# Designing an antibody Fv against a Lentzea I36 peptidase inhibitor

The target is a family I36 peptidase inhibitor from Lentzea, possibly one domain of it: MNANTARALTAAGMLLAATAVGMIDTSSNTASAITPQRCGFYALNPAQGEKTGGYVHCGNSFILIKYHWSTGSTGTSCIEPWGSRPFFRDGPHRIVNAYYVTTPPNLTGPPGNQRCSVGQPRV

The starting Fv, numbered sequentially along its heavy chain (HC) and light chain (LC): VH: QVQLVQSGGEVKKPGASVKVSCKASGYNIEDYALSWVRQAPGQGLEWMGWINSFLLLVNYEQKFQGRVTMTTDTSTGTAYMELRSLTSDDTAVYYCARGLGTVFNTRTRNIMAVWGQGTTVTVSS VL: DIQLTQSPDSLAVSLGERATINCKSSQSLYHSAYKINALAWYQQKPGQPPKLLIYWGSTRHSGVPDRFSGSGSGTDFTLTISSLQAEDVAVYYCQQLNPMSMTFGGGTKVDIK

Computed backbone of the complex, before any changes:
């Protein structure tokens, strides 16, 4: 169990979609493969425990991304300016693609201090 | 209390590699981005790159691409920076620095609030 | 790549007087979504690591004395020490905070006249 509850909360959009697996990876991958950061979708090959990849947003606006599971299921996630979204496996399944869509994300909070809402449009 | 303690100074010959360690205490090393910054004698600060251990991503400054490797060992809370193919131009004090906010706070994660004591690397023939 | 130019390279200021350090960026550092400037200021005393003073262009880090202030926006930024103290003798660096490449200014050495 992670001691930092803020980590779990800030990844909520993707973690809510990815938490179906009852198996916890207890093996340490502390000397894991490290990927050069680039914008957009990335995959960890091999996966690092439950972490399978993510999406890196390289822009100064809030965006909505659409992601695809290996099963064919889809979802959306809001990402803040310069934010990132980690992806986690669901048993043998993983997110295999993610990309920006033109649909605006739902935001909450006052101007100048907005954040992504919990609920996001489906596209 | 949050602290970064670096490995001791090193003397290297040209062509060798150096691996500097940075032991984090008082926080989980995965939660914060860690930058490496160097300073040649009498010169200014030079950013080398940063590592995000939660997302398993690195950003290297273009000058160091191909020569630098940044890693973490989360079981010991220790970060490493390895610089290869050393020349006399790599003589410097090397610092690790932690972000002000966590990797989830895009406004503050890049602001270097906590610094290690520095590791002097001397490259001489 | 974003270039930062600090001026002057060095200055000497009488104790209790104002010191002004400029940092000019080759590109705007203003981030409209958060309404902040992606610029920080650091102080470095001899034999010590840098110490964070100011972030977001003008926000003072906790524990930094009120005599330190940051101002400016976009491409032009200023660090002001309103009443120079003996302990403020140091080199001061600006840094731009683009997460793809974070560069420092060349530094400004501040001495007591």
């Amino acid at each position: 169990m992670n001691a930092n509850t803020a980590r779990a909360l800030t990844a909520a959009g993707m973690l809510l979609a990815a938490t179906a697996v009852g198996m916890i990876d207890t093996s340490s991958n502390t000397a894991s493969a490290i990927t050069p950061q680039r914008c957009g979708f990335y995959a960890l090959n091999p996966a690092q425990g439950e972490k399978t990849g993510g999406y890196v947003h390289c822009g100064n606006s809030f965006i909505l991304i659409k992601y695809h599971w290996s099963t064919g299921s889809t979802g959306t996630s809001c990402i803040e300016p310069w934010g990132s979204r980690p992806f986690f496996r669901d048993g043998p399944h993983r997110i295999v693609n993610a990309y920006y869509v033109t649909t605006p994300p739902n935001l909450t909070g006052p101007p100048g201090n907005q954040r992504c809402s919990v609920g996001q449009p489906r596209v | 209390q949050v602290q970064l303690v670096q490995s001791g100074g090193e003397v290297k010959k040209p062509g060798a590699s150096v691996k500097v360690s940075c032991k984090a205490s008082g926080y989980n090393i995965e939660d914060y981005a860690l930058s490496w910054v160097r300073q040649a004698p009498g010169q200014g600060l030079e950013w080398m790159g940063w590592i995000n251990s939660f997302l398993l991503l690195v950003n290297y400054e273009q000058k160091f691409q191909g020569r630098v490797t940044m890693t973490t060992d989360t079981s010991t809370g220790t970060a490493y920076m390895e610089l290869r193919s050393l020349t006399s131009d790599d003589t410097a004090v090397y610092y690790c620095a932690r972000g002000l906010g966590t990797v989830f706070n895009t406004r503050t994660r890049n602001i270097m609030a906590v610094w290690g004591q520095g590791t002097t690397v001397t490259v001489s023939s | 790549d974003i270039q930062l130019t600090q001026s002057p390279d060095s200055l000497a200021v009488s104790l209790g007087e104002r010191a002004t350090i400029n940092c000019k960026s080759s590109q705007s550092l203003y981030h409209s979504a958060y309404k902040i400037n992606a610029l920080a200021w650091y102080q470095q005393k001899p034999g010590q690591p840098p110490k964070l003073l100011i972030y977001w262009g003008s926000t003072r880090h906790s524990g930094v004395p009120d005599r330190f202030s940051g101002s400016g926006s976009g491409t032009d930024f200023t660090l002001t020490i309103s009443s120079l103290q003996a302990e403020d003798v140091a080199v001061y660096y600006c840094q731009q905070l683009n997460p793809m490449s974070m560069t420092f200014g060349g530094g400004t050495k501040v001495d007591i006249k």

All structures and outcomes here are computed predictions, untested by experiment.

## The surface around target Pro81 and Pro86

Round 1: What happens with HC p.Thr106Ser and LC p.Ser32Gln?

Result: The pair outperforms the starting design in silico and becomes the current lead. In CDR-H3, HC Ser106 keeps the hydrogen bond to the target's Pro81 backbone and packs against target Trp82 instead of Glu80. Dropping a methyl group may let it settle differently. LC Gln32 gives up a faint contact with target Asn60, while HC Trp50 gains packing on target Gln37.

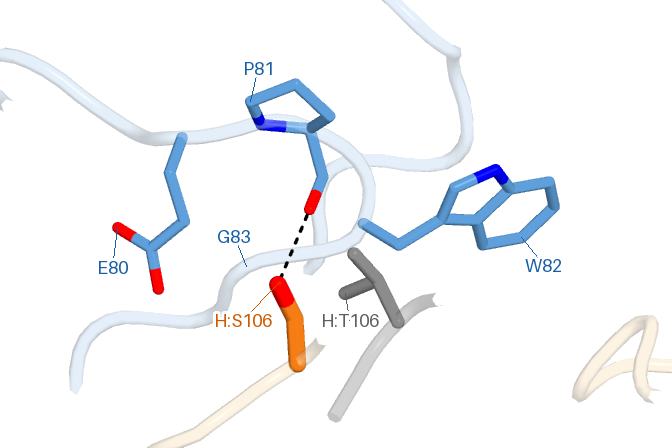
HC p.Thr106Ser near target Glu80, Pro81 and Trp82, with the old side chain gray, the new one orange and target residues blue. Each close-up shows one of several predicted models, with close polar atoms joined by dashes; the text counts only contacts that most of the models share.

Round 2: How do HC p.Phe54Leu and LC p.Ala33Asn fare?

Result: They underperform the current lead in silico. In CDR-H2, HC Leu54 retains the backbone hydrogen bond to target Lys51 but loses the ring's packing on Pro86 and Phe88. LC Asn33 hydrogen-bonds to the target's Asn60 backbone and packs on Phe62 and Pro81, which alanine only grazes in that model. The lost aromatic packing may outweigh these gains.

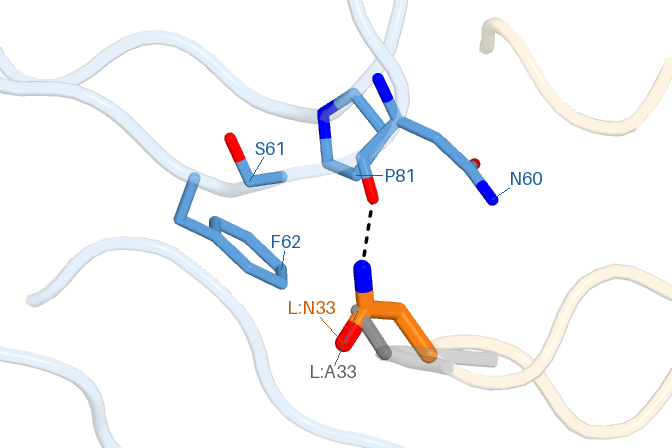
LC p.Ala33Asn beside target Asn60, Phe62 and Pro81.

Round 3: What about HC p.Leu55Phe, LC p.Tyr34Trp and LC p.Lys35Asp?

Result: This trio outperforms the current lead by a wide margin in silico and replaces it. HC Phe55 keeps its backbone hydrogen bond to target Tyr42 and extends its packing from Pro86 to Ser84 and Arg85. In CDR-L1, LC Trp34 covers target Phe62 and Glu80 as well as Pro81, while LC Asp35 only brushes target Gly112, where lysine packs. Broader rings plausibly suit these surfaces, though no mutation can be credited alone.

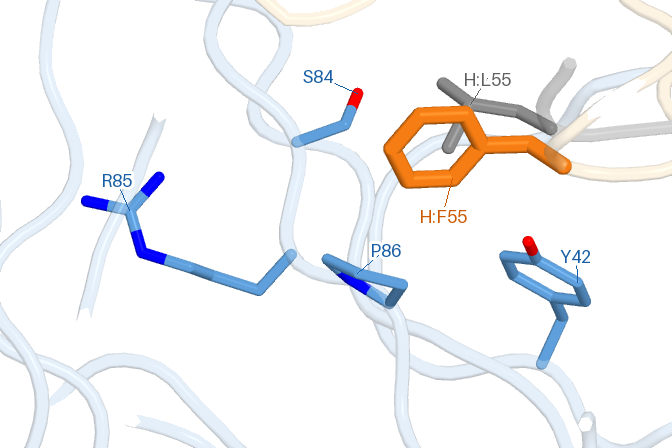
HC p.Leu55Phe with target Tyr42, Ser84, Arg85 and Pro86.

## HC Leu57 and the CDR-H3 loop

Round 4: What do HC p.Leu57Ile and HC p.Ser106Arg do?

Result: The variant underperforms badly in silico, and no reliable complex is predicted. In the current lead, HC Leu57 rests on target Gln37 and Tyr42, and HC Ser106 sits against target Pro81 and Trp82. Branching nearer the backbone could spoil the first fit, or arginine's bulk the second.

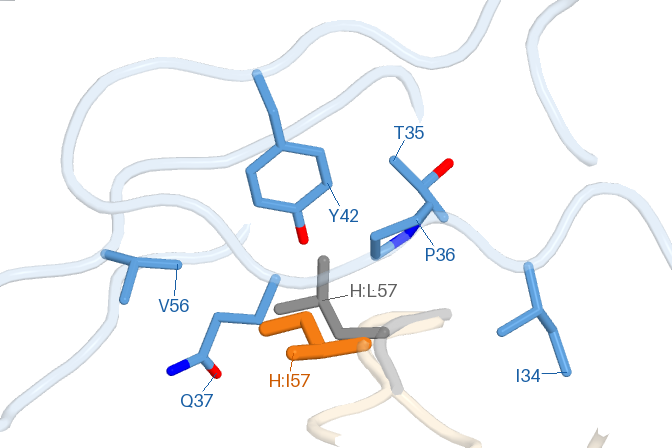
HC p.Leu57Ile, overlaid on the earlier pose, near target Gln37 and Tyr42.

Round 5: How does the design respond to HC p.Phe55Val, HC p.Leu57Val and HC p.Arg107Lys?

Result: It heavily underperforms the current lead in silico, with no dependable binding mode. The short valines probably cannot cover the target's Ser84 to Pro86 strand or reach Tyr42. Lysine keeps the charge of HC Arg107 but may not reproduce its hydrogen bonds to target Asn113 and the Gln114 backbone.

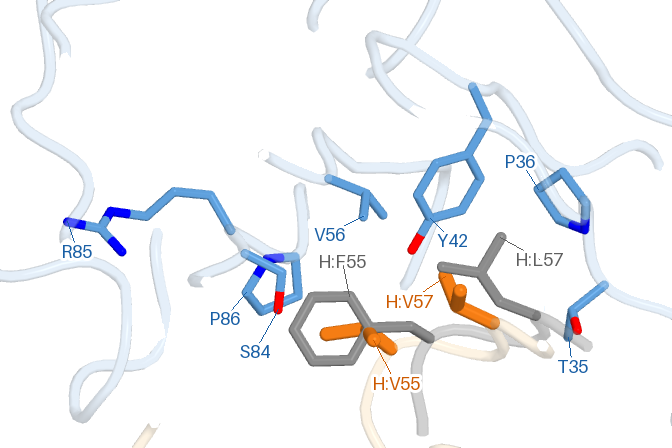
HC p.Phe55Val and HC p.Leu57Val with target Tyr42, Ser84, Arg85 and Pro86.

## The loops around target Asn60, Trp82 and Asn113

Round 6: What is the effect of LC p.His31Gln?

Result: It outperforms the current lead in silico and is carried forward. LC His31 hydrogen-bonds to and packs on target Asn60, whereas glutamine only skims Asn60 and Trp82. The contacts do not explain the gain, but that hydrogen bond appears dispensable.

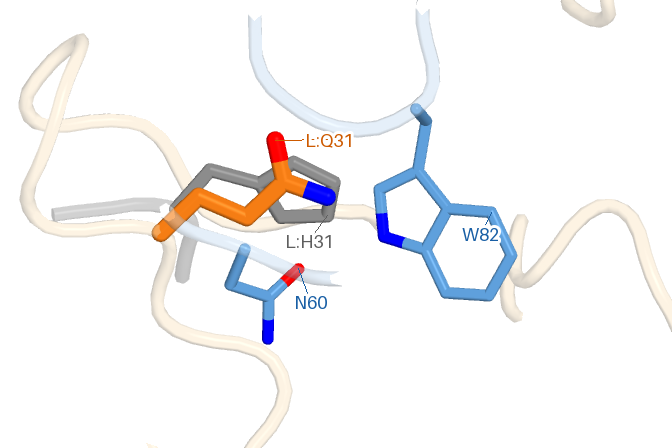
LC p.His31Gln near target Asn60 and Trp82.

Round 7: Where do HC p.Arg107His and HC p.Arg109Gln take the design?

Result: Together they underperform in silico, so the current lead stands. HC 107 loses what is now only a faint contact with target Asn113, and HC Gln109 lacks arginine's hydrogen bond to the target's Trp82 backbone. Elsewhere, HC Glu30 gains a salt bridge to target Arg7 and HC Phe54 packs on target Asn4, evidently without compensating.

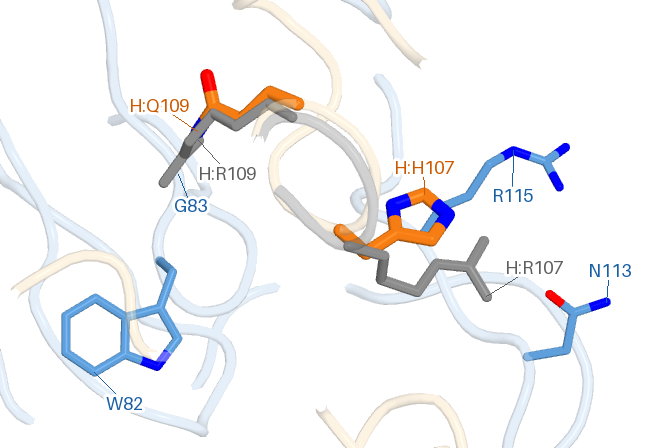
HC p.Arg107His and HC p.Arg109Gln near target Trp82 and Asn113.

Round 8: What follows from HC p.Arg107Glu, LC p.Trp34Ile and LC p.Pro99Val?

Result: In silico, the combination underperforms the current lead severely, and its placement on the target is uncertain. It removes the LC Trp34 ring from target Phe62, Glu80 and Pro81, replaces the CDR-L3 proline lying against target Trp82, and reverses a charge near target Asn113. Any of these could contribute.

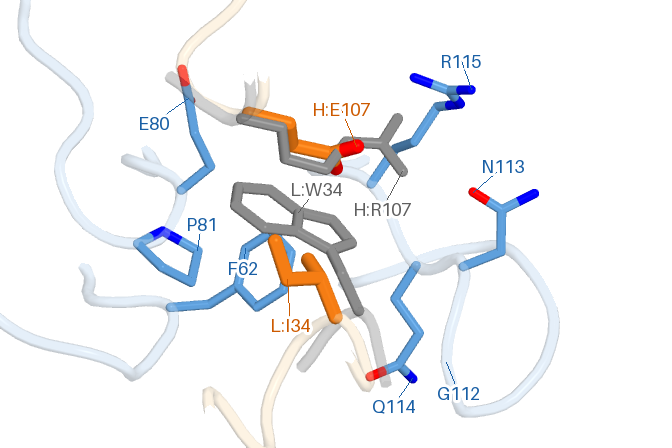
LC p.Trp34Ile and HC p.Arg107Glu, overlaid on the earlier pose, near target Phe62, Glu80, Pro81 and Asn113.

Round 9: How do HC p.Leu57Phe and HC p.Arg107Tyr compare?

Result: They greatly underperform the current lead in silico and yield no trustworthy pose. Phenylalanine may be the wrong shape for leucine's place against target Gln37 and Tyr42. HC Arg107 has little contact to lose, but tyrosine could alter its loop, so the cause remains open.

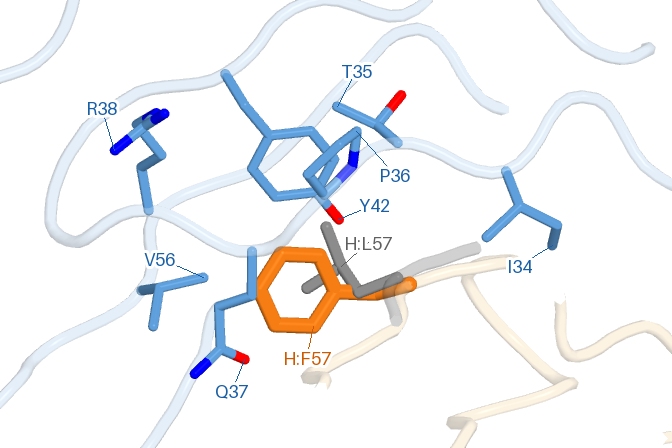
HC p.Leu57Phe, overlaid on the earlier pose, near target Gln37, Tyr42 and Val56.

## CDR-H2 and its surroundings

Round 10: What does HC p.Val58Pro do?

Result: This single mutation underperforms drastically in silico, leaving no credible docked structure. HC Val58 packs on target Ile34 and forms backbone-to-backbone hydrogen bonds with Thr35 and Gln37. Proline has no amide hydrogen to donate and constrains the chain, so it probably breaks this pairing.

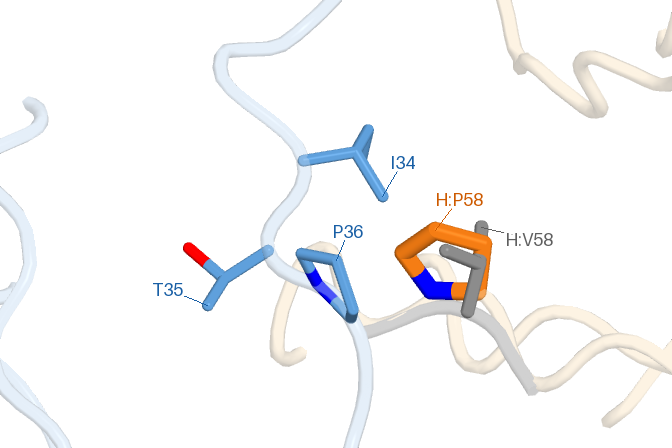
HC p.Val58Pro, overlaid on the earlier pose, beside target Ile34, Thr35 and Pro36.

Round 11: And HC p.Phe54Ile?

Result: The current lead far outperforms it in silico. As with leucine, the backbone hydrogen bond to target Lys51 survives while packing on Pro86 and Phe88 disappears. HC Trp50 also leaves target Gln37, although HC Leu56 picks up target Lys51. With only one residue changed, this suggests that the ring matters and hydrophobicity alone is insufficient.

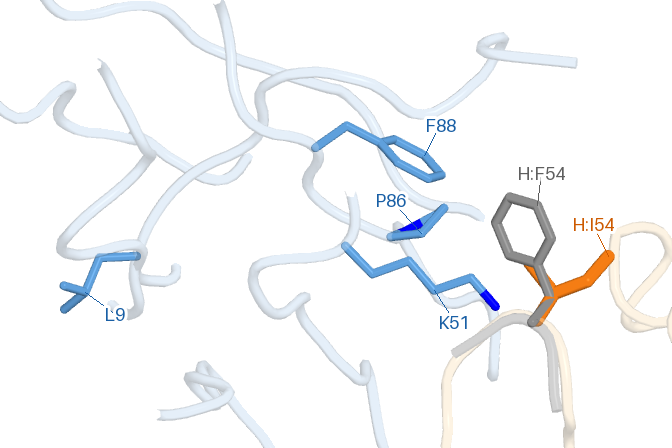
HC p.Phe54Ile with target Lys51, Pro86 and Phe88.

Round 12: What comes of HC p.Ser53Asn with LC p.Pro99Val?

Result: The pair underperforms by a large margin in silico, and the binder shifts. HC 53 loses its light touch on target Lys51, and LC 99 no longer packs on target Trp82. LC Asn98 also leaves Trp82, LC Ala33 leaves target Phe62, and HC Trp50 leaves target Gln37. The proline may shape CDR-L3 around the tryptophan, but its role is not isolated.

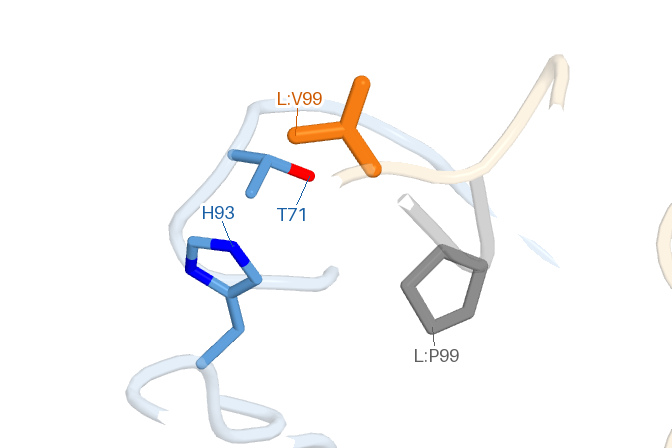
LC p.Pro99Val, with the old binder overlaid on the new pose, near target Thr71 and His93.

Round 13: What is the outcome of HC p.Ile51Thr and HC p.Arg109Gly?

Result: The variant performs about level in silico, and the current lead is kept. HC 51 and HC Leu56 both lose packing on target Ile34, and glycine drops the hydrogen bond to the target's Trp82 backbone. HC Arg107 regains its hydrogen bond to target Asn113. Either the lost contacts matter little or that gain offsets them.

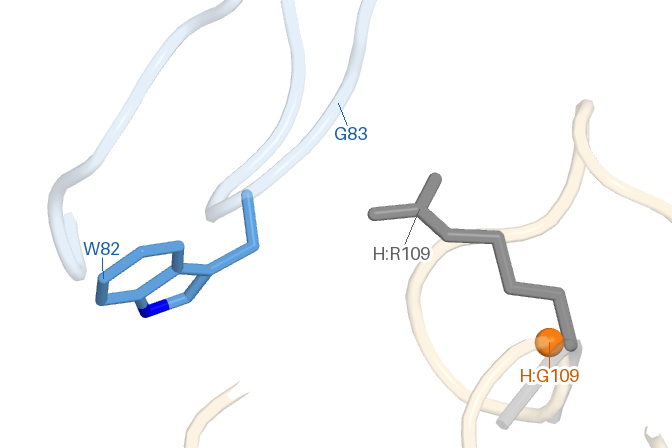
HC p.Arg109Gly near target Trp82 and Gly83.

Round 14: How do HC p.Phe54Glu, HC p.Leu56Met and HC p.Val58Thr fare?

Result: They underperform the current lead sharply in silico, in a different pose. The original residues pack on target Pro86, Phe88, Ile34, Leu44 and Gln48 and pair with the target's backbone. Now HC Glu54 forms a salt bridge with target Arg122, HC Met56 grazes target Ser73, and the HC Thr58 backbone hydrogen-bonds to target His93. Making this nonpolar surface more polar probably dislodges it.

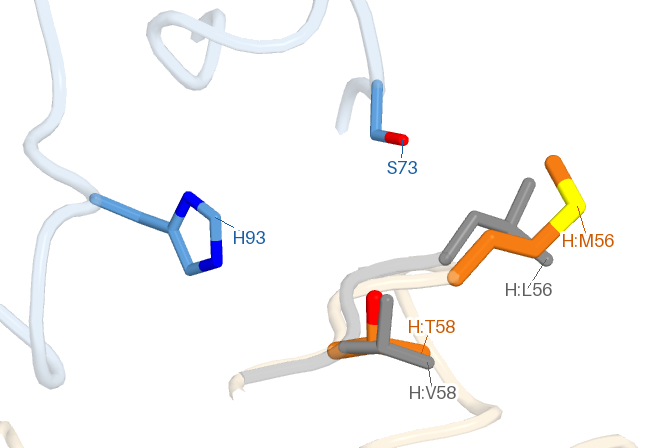
HC p.Leu56Met and HC p.Val58Thr, with the old binder overlaid on the new pose, near target Ser73 and His93.

Round 15: What happens with HC p.Leu57Met and LC p.Asp35Ser?

Result: This pair falls far short, underperforming the current lead in silico. HC Met57 keeps the packing on target Gln37 and Tyr42 and adds Val56, while LC Ser35 brushes target Gly112 just as aspartate does. These contacts do not account for the drop. Methionine's flexibility or the lost negative charge might.

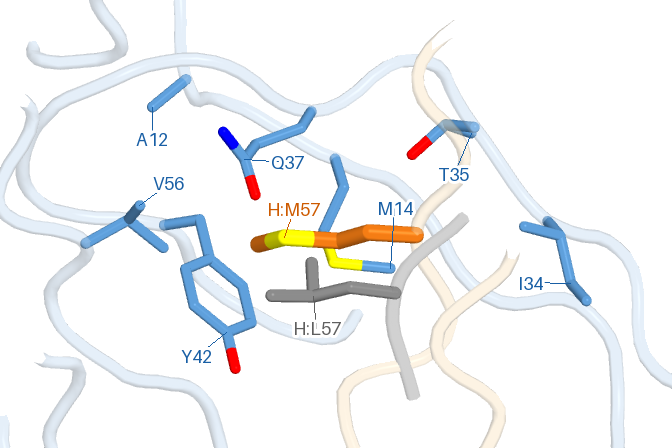
HC p.Leu57Met with target Gln37, Tyr42 and Val56.

## What this target wants

The best design is the lead from round 6. It carries HC p.Leu55Phe and p.Thr106Ser with LC p.His31Gln, p.Ser32Gln, p.Tyr34Trp and p.Lys35Asp. It far outperforms the start in silico, with a confidently predicted interface.

Its sequence is: VH: QVQLVQSGGEVKKPGASVKVSCKASGYNIEDYALSWVRQAPGQGLEWMGWINSFFLLVNYEQKFQGRVTMTTDTSTGTAYMELRSLTSDDTAVYYCARGLGTVFNSRTRNIMAVWGQGTTVTVSS VL: DIQLTQSPDSLAVSLGERATINCKSSQSLYQQAWDINALAWYQQKPGQPPKLLIYWGSTRHSGVPDRFSGSGSGTDFTLTISSLQAEDVAVYYCQQLNPMSMTFGGGTKVDIK

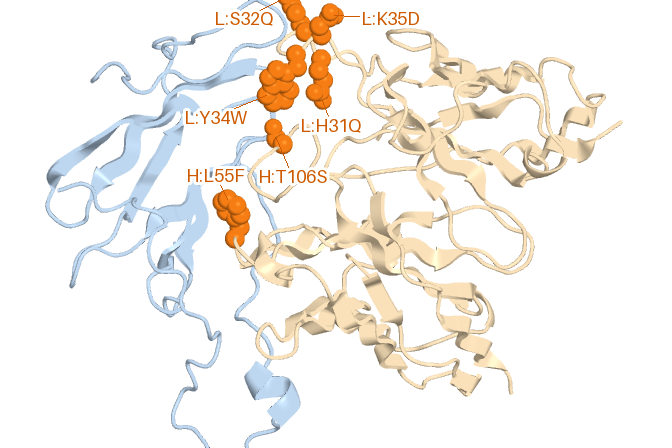
The final complex, with the target pale blue, the binder pale orange and side chains that differ from the start as orange spheres.

The predictions favor a nonpolar CDR-H2 with its backbone free to hydrogen-bond. The best-supported choices are phenylalanine at HC 54, against target Pro86 and Phe88, and a residue such as valine at HC 58 that can pair with target Thr35 and Gln37. Between them, the models favor HC Phe55 over target Ser84 to Pro86, HC Leu56 against target Ile34 and Leu44, and HC Leu57 against target Gln37 and Tyr42.

Around target Phe62, Pro81 and Trp82, they favor a broad ring at LC 34, a small residue at HC 106 and proline at LC 99. HC Ile51 and HC Arg109 appear more negotiable.

The predictions argue against proline at HC 58 and aliphatic or charged replacements at HC 54. Every variant altering HC Leu57, HC Arg107 or LC Pro99 also underperforms, though always alongside other mutations, so the case for keeping each is less certain.